Reshaping a helical minibinder against a Methylobacterium PilZ domain protein

The surface covered by the binder was a stretch of strands and adjoining loops on a PilZ domain-containing protein from Methylobacterium. A 90-residue minibinder met it with its third and fourth helices. All structures and binding effects here were computed, and none should be taken as an experimental finding.

Target: MFERRTSERVVIKQIGSIALDEHRSASCLIYDHSEGGVRLTLPNAVDVPEVFVLSMEQSAAPRVCKVIWRKDEEVGAKFHVPSSRPSIRKA

Starting binder: MRRRRRRILRRARRIAEEPYDRFLRGEISARGFMNRILQIFTRIVGLSEETVDEIFRLVGRLVREEGNSRSTMGFALRLLLRLAERYLAQ

In silico complex, binder last:
Amino acid sequence: MFERRTSERVVIKQIGSIALDEHRSASCLIYDHSEGGVRLTLPNAVDVPEVFVLSMEQSAAPRVCKVIWRKDEEVGAKFHVPSSRPSIRKA
Amino acid sequence: MRRRRRRILRRARRIAEEPYDRFLRGEISARGFMNRILQIFTRIVGLSEETVDEIFRLVGRLVREEGNSRSTMGFALRLLLRLAERYLAQ
């Protein structure tokens, strides 16, 4: 096997923060994210609410997320997509 | 070939149980545990030392606020096993 991209499967891209409630948050490690969602891991992942706010270190704005699946201290979630397309032309 | 990869992961998991149990019993330090895990994942699985060190560093940032090194090391080991599985599965 000489596929170079296989070694990148063990990469953690960044650290994030999950709002558990108005006063508490939990740090997490983010495997990857896309326009539609995110995969992350943390201790006590069962405490992550079904809908949560995620702040990613490398992103300027927090995102609202909805859990799609949970397994082995991992959470896969989709981003709440704004009703309009991302457009800078809307003034 | 997939069977070979699963055997490697099972071996790494099995060999890591002893140092983890000793760590939980207070018989070796967190640093001793981390050194032992580094050896296991580099020699048996083939991860680089840089990768294993980075995982421990990231986990240390993640859970340092909780102050529970037992929880921290347990999470790090479980994370390394998951990453090793993905590395071996290619």
């Amino acid at each position: 096997m000489f596929e170079r991209r296989t070694s990148e499967r063990v990469v953690i891209k960044q650290i994030g923060s999950i709002a558990l409630d108005e006063h508490r948050s939990a740090s997490c490690l983010i495997y990857d994210h896309s326009e539609g969602g995110v995969r992350l891991t943390l201790p006590n992942a069962v405490d992550v609410p079904e809908v949560f706010v995620l702040s990613m270190e490398q992103s300027a704005a927090p995102r609202v997320c909805k859990v799609i699946w949970r397994k082995d201290e991992e959470v896969g979630a989709k981003f709440h997509v704004p009703s309009s397309r991302p457009s800078i032309r809307k003034a | 070939m997939r069977r070979r990869r699963r055997r490697i992961l099972r071996r790494a998991r099995r060999i890591a149980e002893e140092p983890y149990d000793r760590f939980l019993r207070g018989e070796i330090s967190a640093r001793g545990f981390m050194n032992r895990i580094l050896q296991i994942f580099t020699r048996i699985v083939g991860l680089s030392e840089e990768t294993v060190d980075e995982i421990f560093r990231l986990v240390g940032r993640l859970v340092r606020e909780e102050g529970n090194s037992r929880s921290t090391m347990g999470f790090a080991l479980r994370l390394l096993l998951r990453l090793a599985e993905r590395y071996l599965a290619q």

Substitutions always refer to the binder. Each mutant was made from, and compared with, the best design so far, called the incumbent.

1. Arg61→Asn/Leu79→Phe/Arg82→Leu. Arg61, in helix 3, had touched target Ile15 and Glu57. In helix 4, Leu79 had met target Tyr31, while Arg82 had bonded to target Thr41, Glu73 and Glu74. The mutant was a far poorer predicted binder. It could not be placed reliably, perhaps because neutral side chains cannot replace the arginines' salt bridges.

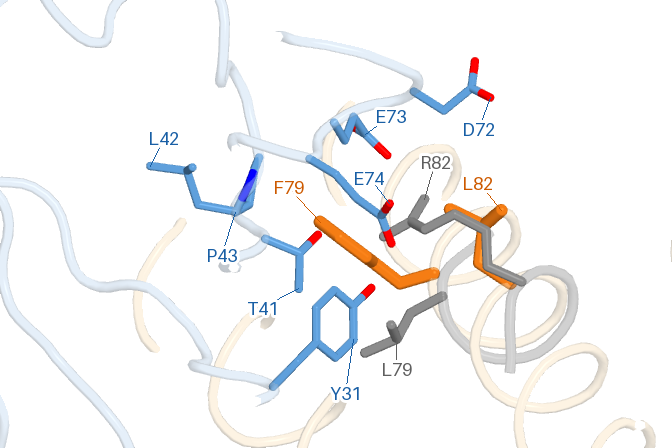
Arg82→Leu and Leu79→Phe, overlaid on the earlier pose near target Tyr31, Thr41, Glu73 and Glu74, with old side chains gray, new ones orange and target residues blue. These views use one predicted model apiece and draw its polar contacts as dashes; the text goes by what most predictions agree on, which may be fewer bonds.

2. Arg82→Trp/Leu83→Ser/Arg86→Lys. Beside Arg82, Leu83 had touched target Val10, and Arg86 had bonded to target Tyr31 and Glu74. These substitutions were predicted to be severely damaging. Again no trustworthy pose emerged; lysine kept one charge, but tryptophan could not pair with the glutamates.

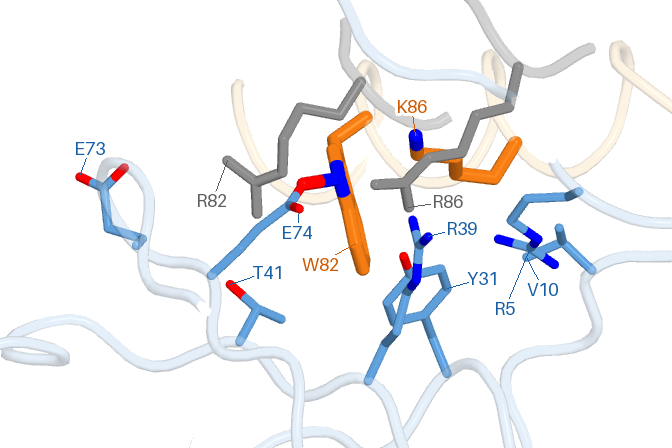
Arg82→Trp and Arg86→Lys near target Tyr31, Thr41, Glu73 and Glu74.

3. Leu24→Tyr/Leu83→Met. Leu24, in helix 1, had no lasting target contact, while Leu83 lay against target Val10. The pair was predicted to diminish binding. Met83 added target Tyr31, but binder Leu62 lost target Cys28 and Pro43, possibly outweighing that gain.

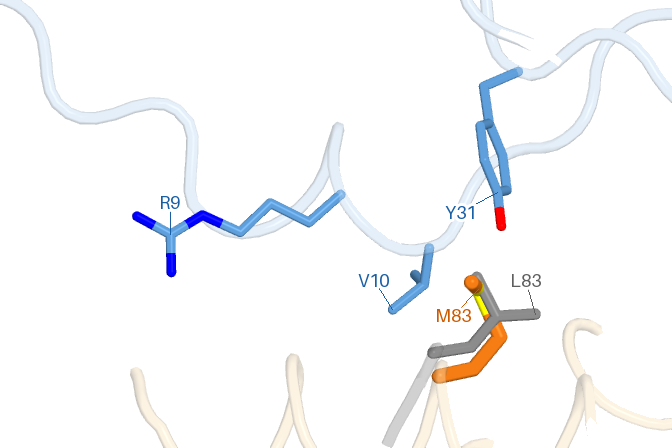
Leu83→Met beside target Arg9, Val10 and Tyr31.

4. Leu47→Phe/Phe75→Leu/Leu79→Phe. Leu47, in a loop, had no regular partner; Phe75, in helix 4, had covered target Thr41, Leu42, Pro43 and Glu73, and Leu79 target Tyr31. The mutant scored far below the incumbent in predicted binding. Its placement was uncertain, and moving the aromatic ring a turn along the helix may have spoiled the fit.

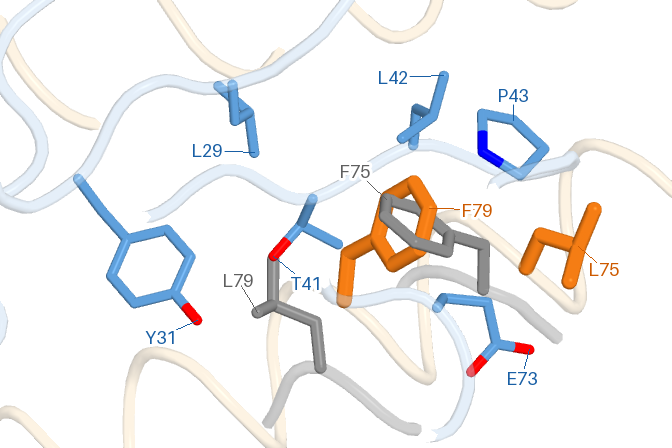
Phe75→Leu and Leu79→Phe near target Tyr31, Leu42, Pro43 and Glu73.

5. Leu47→Glu/Glu50→Arg. Neither loop residue Leu47 nor Glu50, in helix 3, had consistently touched the target. The pair was predicted to boost binding greatly, and this mutant became the incumbent. In a shifted pose, Arg50 hydrogen-bonded to the backbone of target Lys13, which Glu47 only grazed, and binder Arg57 reached target Ile15 and Glu57. Arginine can donate a hydrogen bond to a backbone carbonyl where glutamate cannot, which probably helped.

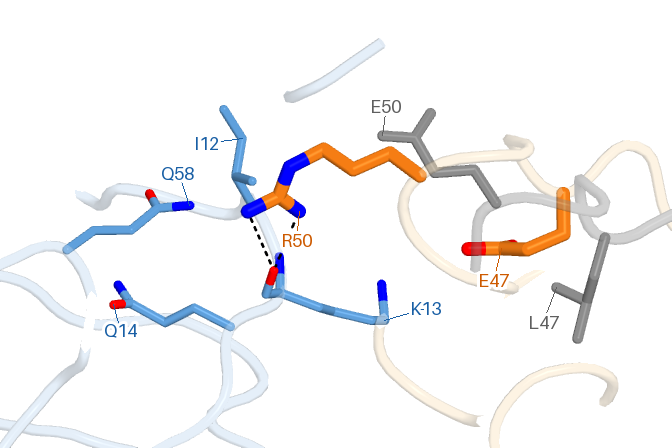
Glu50→Arg and Leu47→Glu near target Ile12, Lys13 and Gln14, with the old binder overlaid on the new pose.

6. Leu58→Ser/Glu65→Leu/Leu83→Gln. In helix 3, Leu58 had rested on target Ile15, Ser27, Cys28 and Leu29, and Glu65 had hydrogen-bonded to target Ser27; Leu83 now lay against target Lys13 and Tyr31. The combination was predicted to be strongly deleterious. The binder moved, Ser58 touched only target Ile12, and the bonds from positions 50 and 65 disappeared, though Gln83 bonded to target Tyr31. Exchanging polar and nonpolar character probably mismatched these sites.

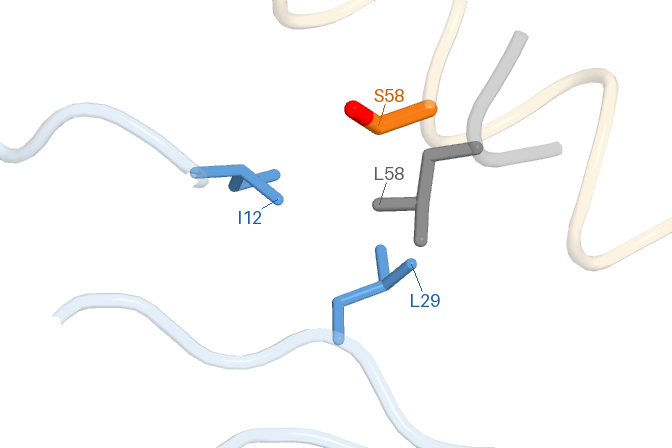
Leu58→Ser near target Ile12 and Leu29, with the old binder overlaid on the new pose.

7. Thr72→Ile/Leu83→Met. Thr72, in helix 4, had no persistent target partner, whereas Leu83 touched target Lys13 and Tyr31. The result was a much poorer predicted binder. Met83 kept both partners and Ile72 found none, so the contacts left the drop unexplained.

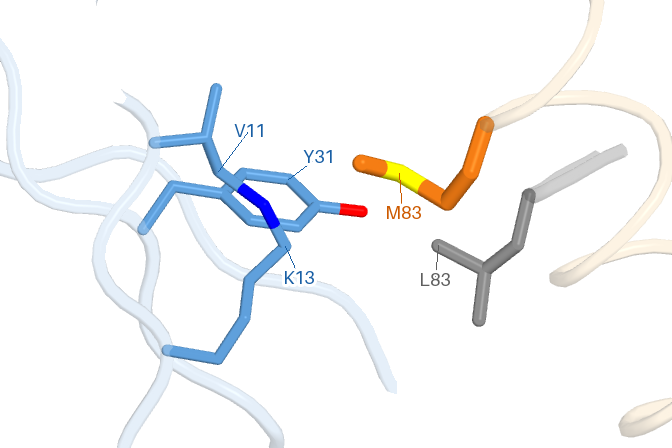
Leu83→Met beside target Val11, Lys13 and Tyr31.

8. Glu47→Phe/Thr51→Glu/Glu54→Ile. Glu47 and Thr51 had brushed target Lys13, and Glu54, in helix 3, had sat near the like-charged target Glu57. The set was predicted to be beneficial and was carried forward as the incumbent. All the new side chains met target Ile12, Ile54 also covered target Gln14 and Ile15, and Arg50 added a bond to the backbone of target Ile12. Nonpolar burial and relief of repulsion plausibly both contributed, although no substitution was tested alone.

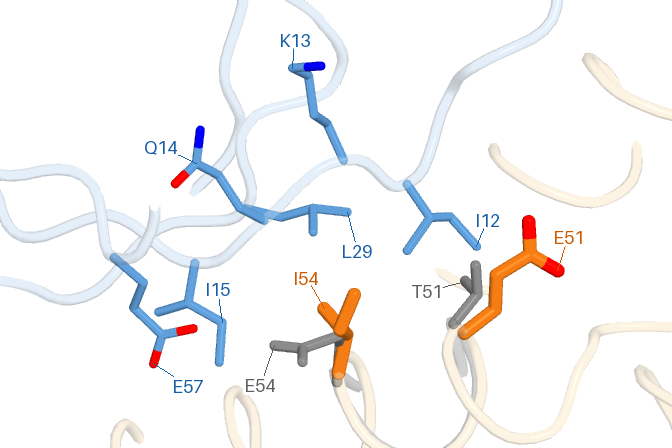
Glu54→Ile and Thr51→Glu near target Ile12, Gln14, Ile15 and Glu57.

9. Arg61→Asp/Arg78→Met/Leu83→Ala. Arg61 and Arg78 had formed salt bridges with target Glu57 and Glu73, respectively, and Leu83 had nestled among target Val11, Ile12, Leu29 and Tyr31. Predicted binding was sharply diminished. Both bridges went, and Ala83 reached only target Ile12. Alanine was probably too small, and Asp61 may have repelled the glutamate.

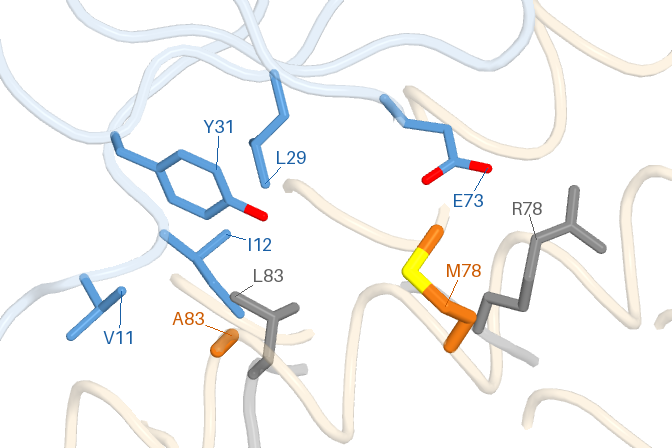
Leu83→Ala and Arg78→Met near target Val11, Ile12, Leu29, Tyr31 and Glu73.

10. Arg5→Gly/Ile44→Glu. These residues, in helices 1 and 2, had made no sustained target contact. The substitutions were predicted to be neutral, and the incumbent stayed. The replacements also remained outside the interface, and binder Phe47 and Tyr87 lost contact with target Ile12 and Val11 at little apparent cost.

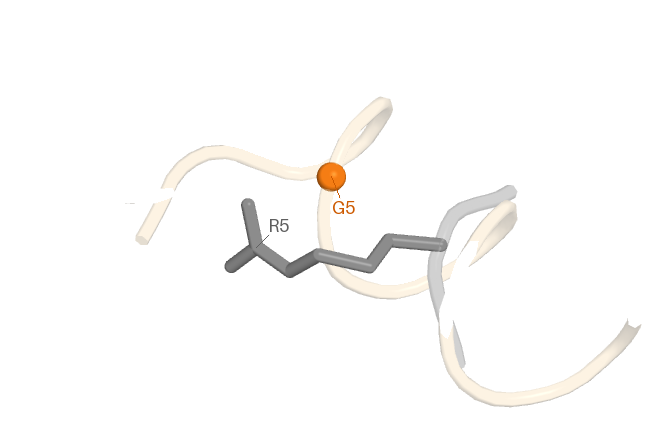
Arg5→Gly, with no target residue near enough to draw.

11. Leu58→Val/Gln90→Glu. Leu58 had covered target Ile15 and Ser27 through Leu29, while the terminal Gln90 had touched target Arg9. Both substitutions were predicted to be tolerated, without displacing the incumbent. Glu90 merely skimmed target Thr6, and Val58 kept all of leucine's partners, suggesting that a smaller nonpolar side chain sufficed.

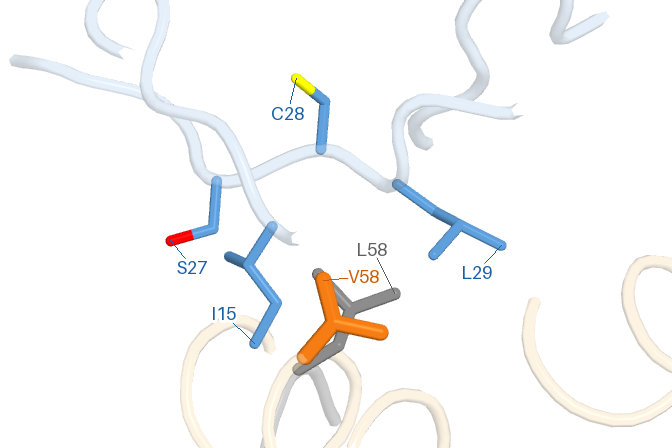
Leu58→Val against target Ile15, Ser27, Cys28 and Leu29.

12. Arg31→Glu/Gln39→Arg/Arg61→Asn. The helix 2 residues had no regular target partners; Arg61 had touched target Ile15 and Ser27 and paired with target Glu57. The mutant scored about level with the incumbent in predicted binding and was not retained. Asn61 hydrogen-bonded to target Ser27, perhaps compensating for the salt bridge. This hinted that the first mutant had suffered mainly at position 79 or 82.

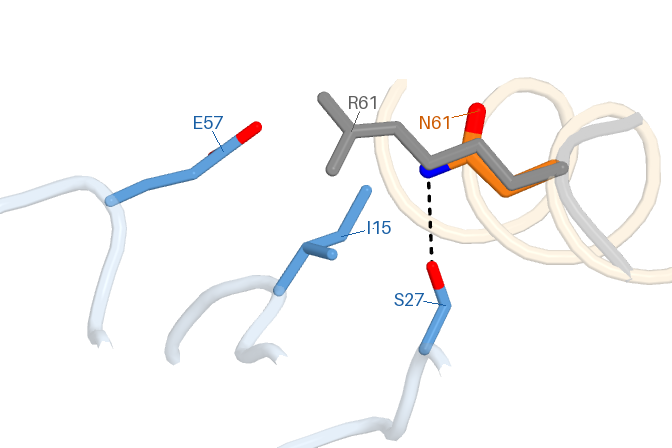
Arg61→Asn near target Ile15, Ser27 and Glu57.

13. Leu58→Ile/Phe75→Met. Leu58 had occupied the patch around target Ile15 and Leu29, and Phe75 had lain over target Leu42, Pro43 and Glu73. The pair was predicted to be highly damaging. No dependable pose was found. Since valine had been tolerated at 58, losing the ring at 75 seemed the likelier cause, though isoleucine's shape could not be excluded.

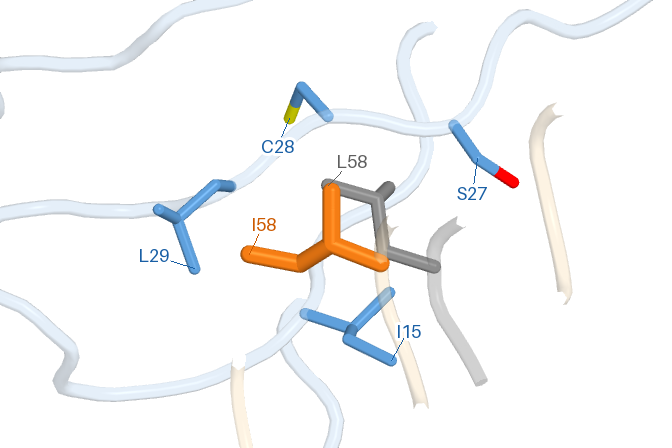
Leu58→Ile, overlaid on the earlier pose beside target Ile15, Ser27, Cys28 and Leu29.

14. Ile54→Trp/Glu65→Asn. Ile54 had fitted against target Ile12, Gln14 and Ile15, and Glu65 had bonded to the side chain and backbone of target Ser27. This mutant was a far poorer predicted binder. Trp54 met target Ile12 and Lys13, Asn65 scarcely reached target Ser27, and Arg50 lost its backbone bonds. Tryptophan may have been too bulky, and asparagine too short.

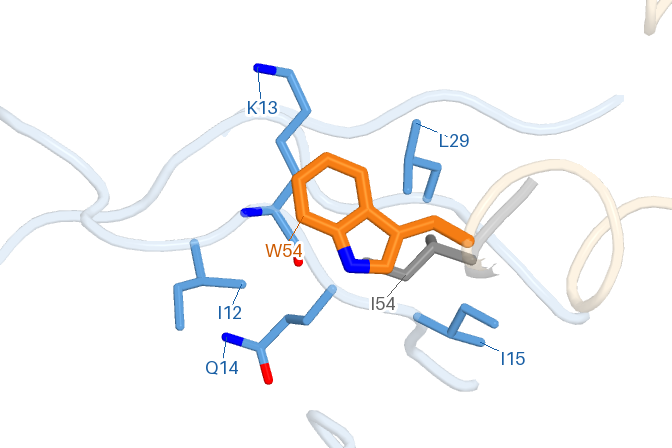
Ile54→Trp near target Ile12, Lys13, Gln14 and Ile15.

15. Glu65→Ile/Glu66→Trp. Glu65 had gripped target Ser27, while its neighbor Glu66 had lightly touched target Pro43 and Asn44. The substitutions were predicted to diminish binding greatly. The pose changed, with Ile65 on target Ile15, Trp66 on target Ser27 and Pro43, and Arg50 detached from the target backbone. Isoleucine's inability to replace glutamate's hydrogen bonds was a plausible cause.

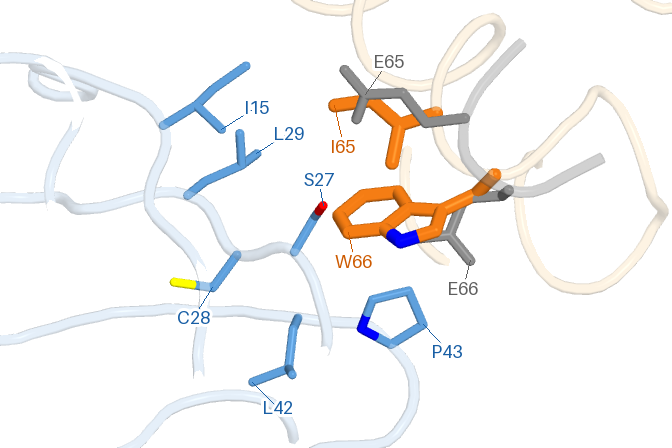
Glu65→Ile and Glu66→Trp near target Ile15, Ser27 and Pro43, with the old binder overlaid on the new pose.

16. Arg82→Ser/Leu83→Met. Arg82 had linked target Thr41, Glu73 and Glu74, and Leu83 had touched target Val11, Ile12, Leu29 and Tyr31. The pair was predicted to be deleterious. Ser82 offered only a hydrogen bond to target Glu74, and Met83 kept just target Ile12 and Tyr31, so lost charge pairing and looser packing could both have mattered.

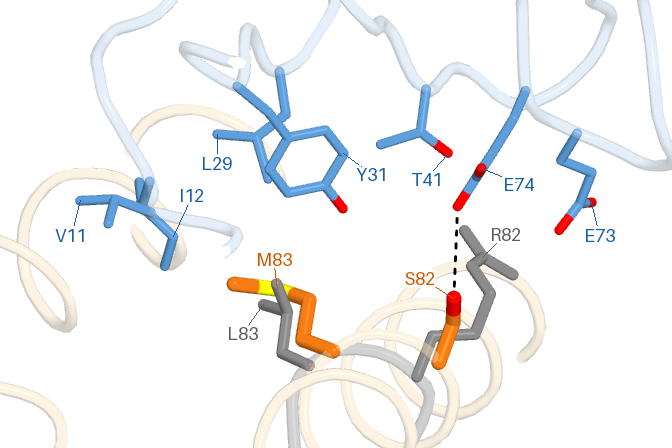
Leu83→Met and Arg82→Ser near target Ile12, Tyr31, Glu73 and Glu74.

17. Glu51→Lys/Arg61→Asn/Glu66→Trp. Glu51 had touched target Ile12, Arg61 had paired with target Glu57, and Glu66 had skirted target Pro43 and Asn44. The combination was predicted to be neutral, leaving the incumbent in place. Lys51 kept target Ile12 and bonded to the backbone of target Val10, Asn61 bonded to target Ser27, and Trp66 stayed peripheral. Its tolerance here pointed to position 65 as the trouble in mutant 15.

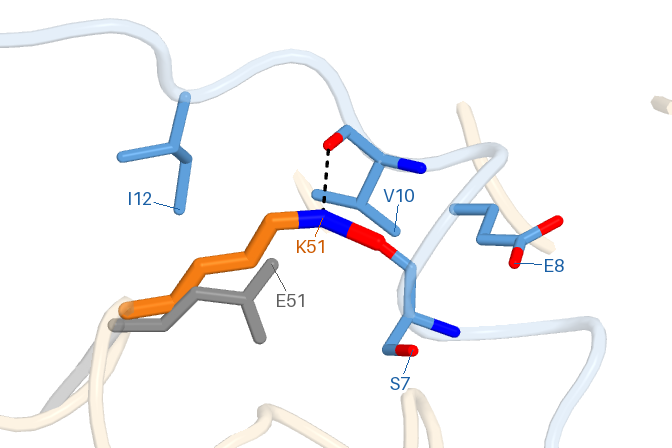
Glu51→Lys near target Ser7, Glu8, Val10 and Ile12.

The best design was mutant 8, carrying Leu47→Phe/Glu50→Arg/Thr51→Glu/Glu54→Ile relative to the start. It was a far better predicted binder, with a confidently modelled interface.

Final binder: MRRRRRRILRRARRIAEEPYDRFLRGEISARGFMNRILQIFTRIVGFSEREVDIIFRLVGRLVREEGNSRSTMGFALRLLLRLAERYLAQ

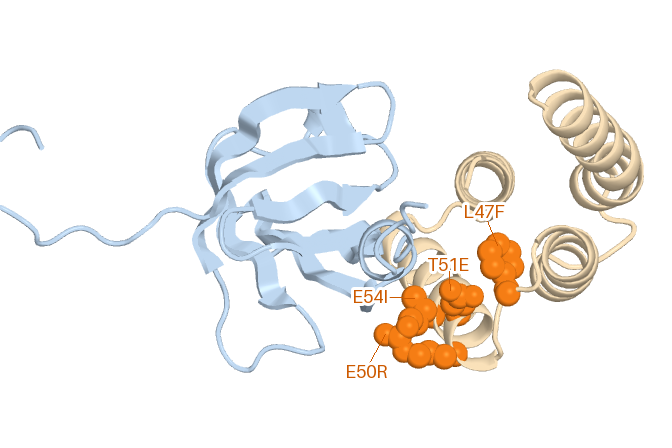
The final complex, with the target pale blue, the binder pale orange and side chains that differ from the start as orange spheres.

For this target, the predictions favored nonpolar cover over Ile12, Ile15 and Leu29, supplied by binder Phe47, Ile54, leucine or valine at 58, and Leu83, with binder Phe75 over target Leu42 and Pro43. Around that cover they favored polar anchors: binder Arg50 at the backbone of target Ile12 and Lys13, binder Glu65 at target Ser27, and binder Arg78, Arg82 and Arg86 facing target Glu73 and Glu74. Binder positions 51, 66 and 90 accepted changes, as did 61 with asparagine.

The predictions disfavored every mutant that replaced binder Glu65, Phe75, Leu79, Arg82 or Leu83, as well as those with tryptophan at 54, serine or isoleucine at 58, or aspartate at 61. Because substitutions always came in groups, these preferences remained inferences about individual positions.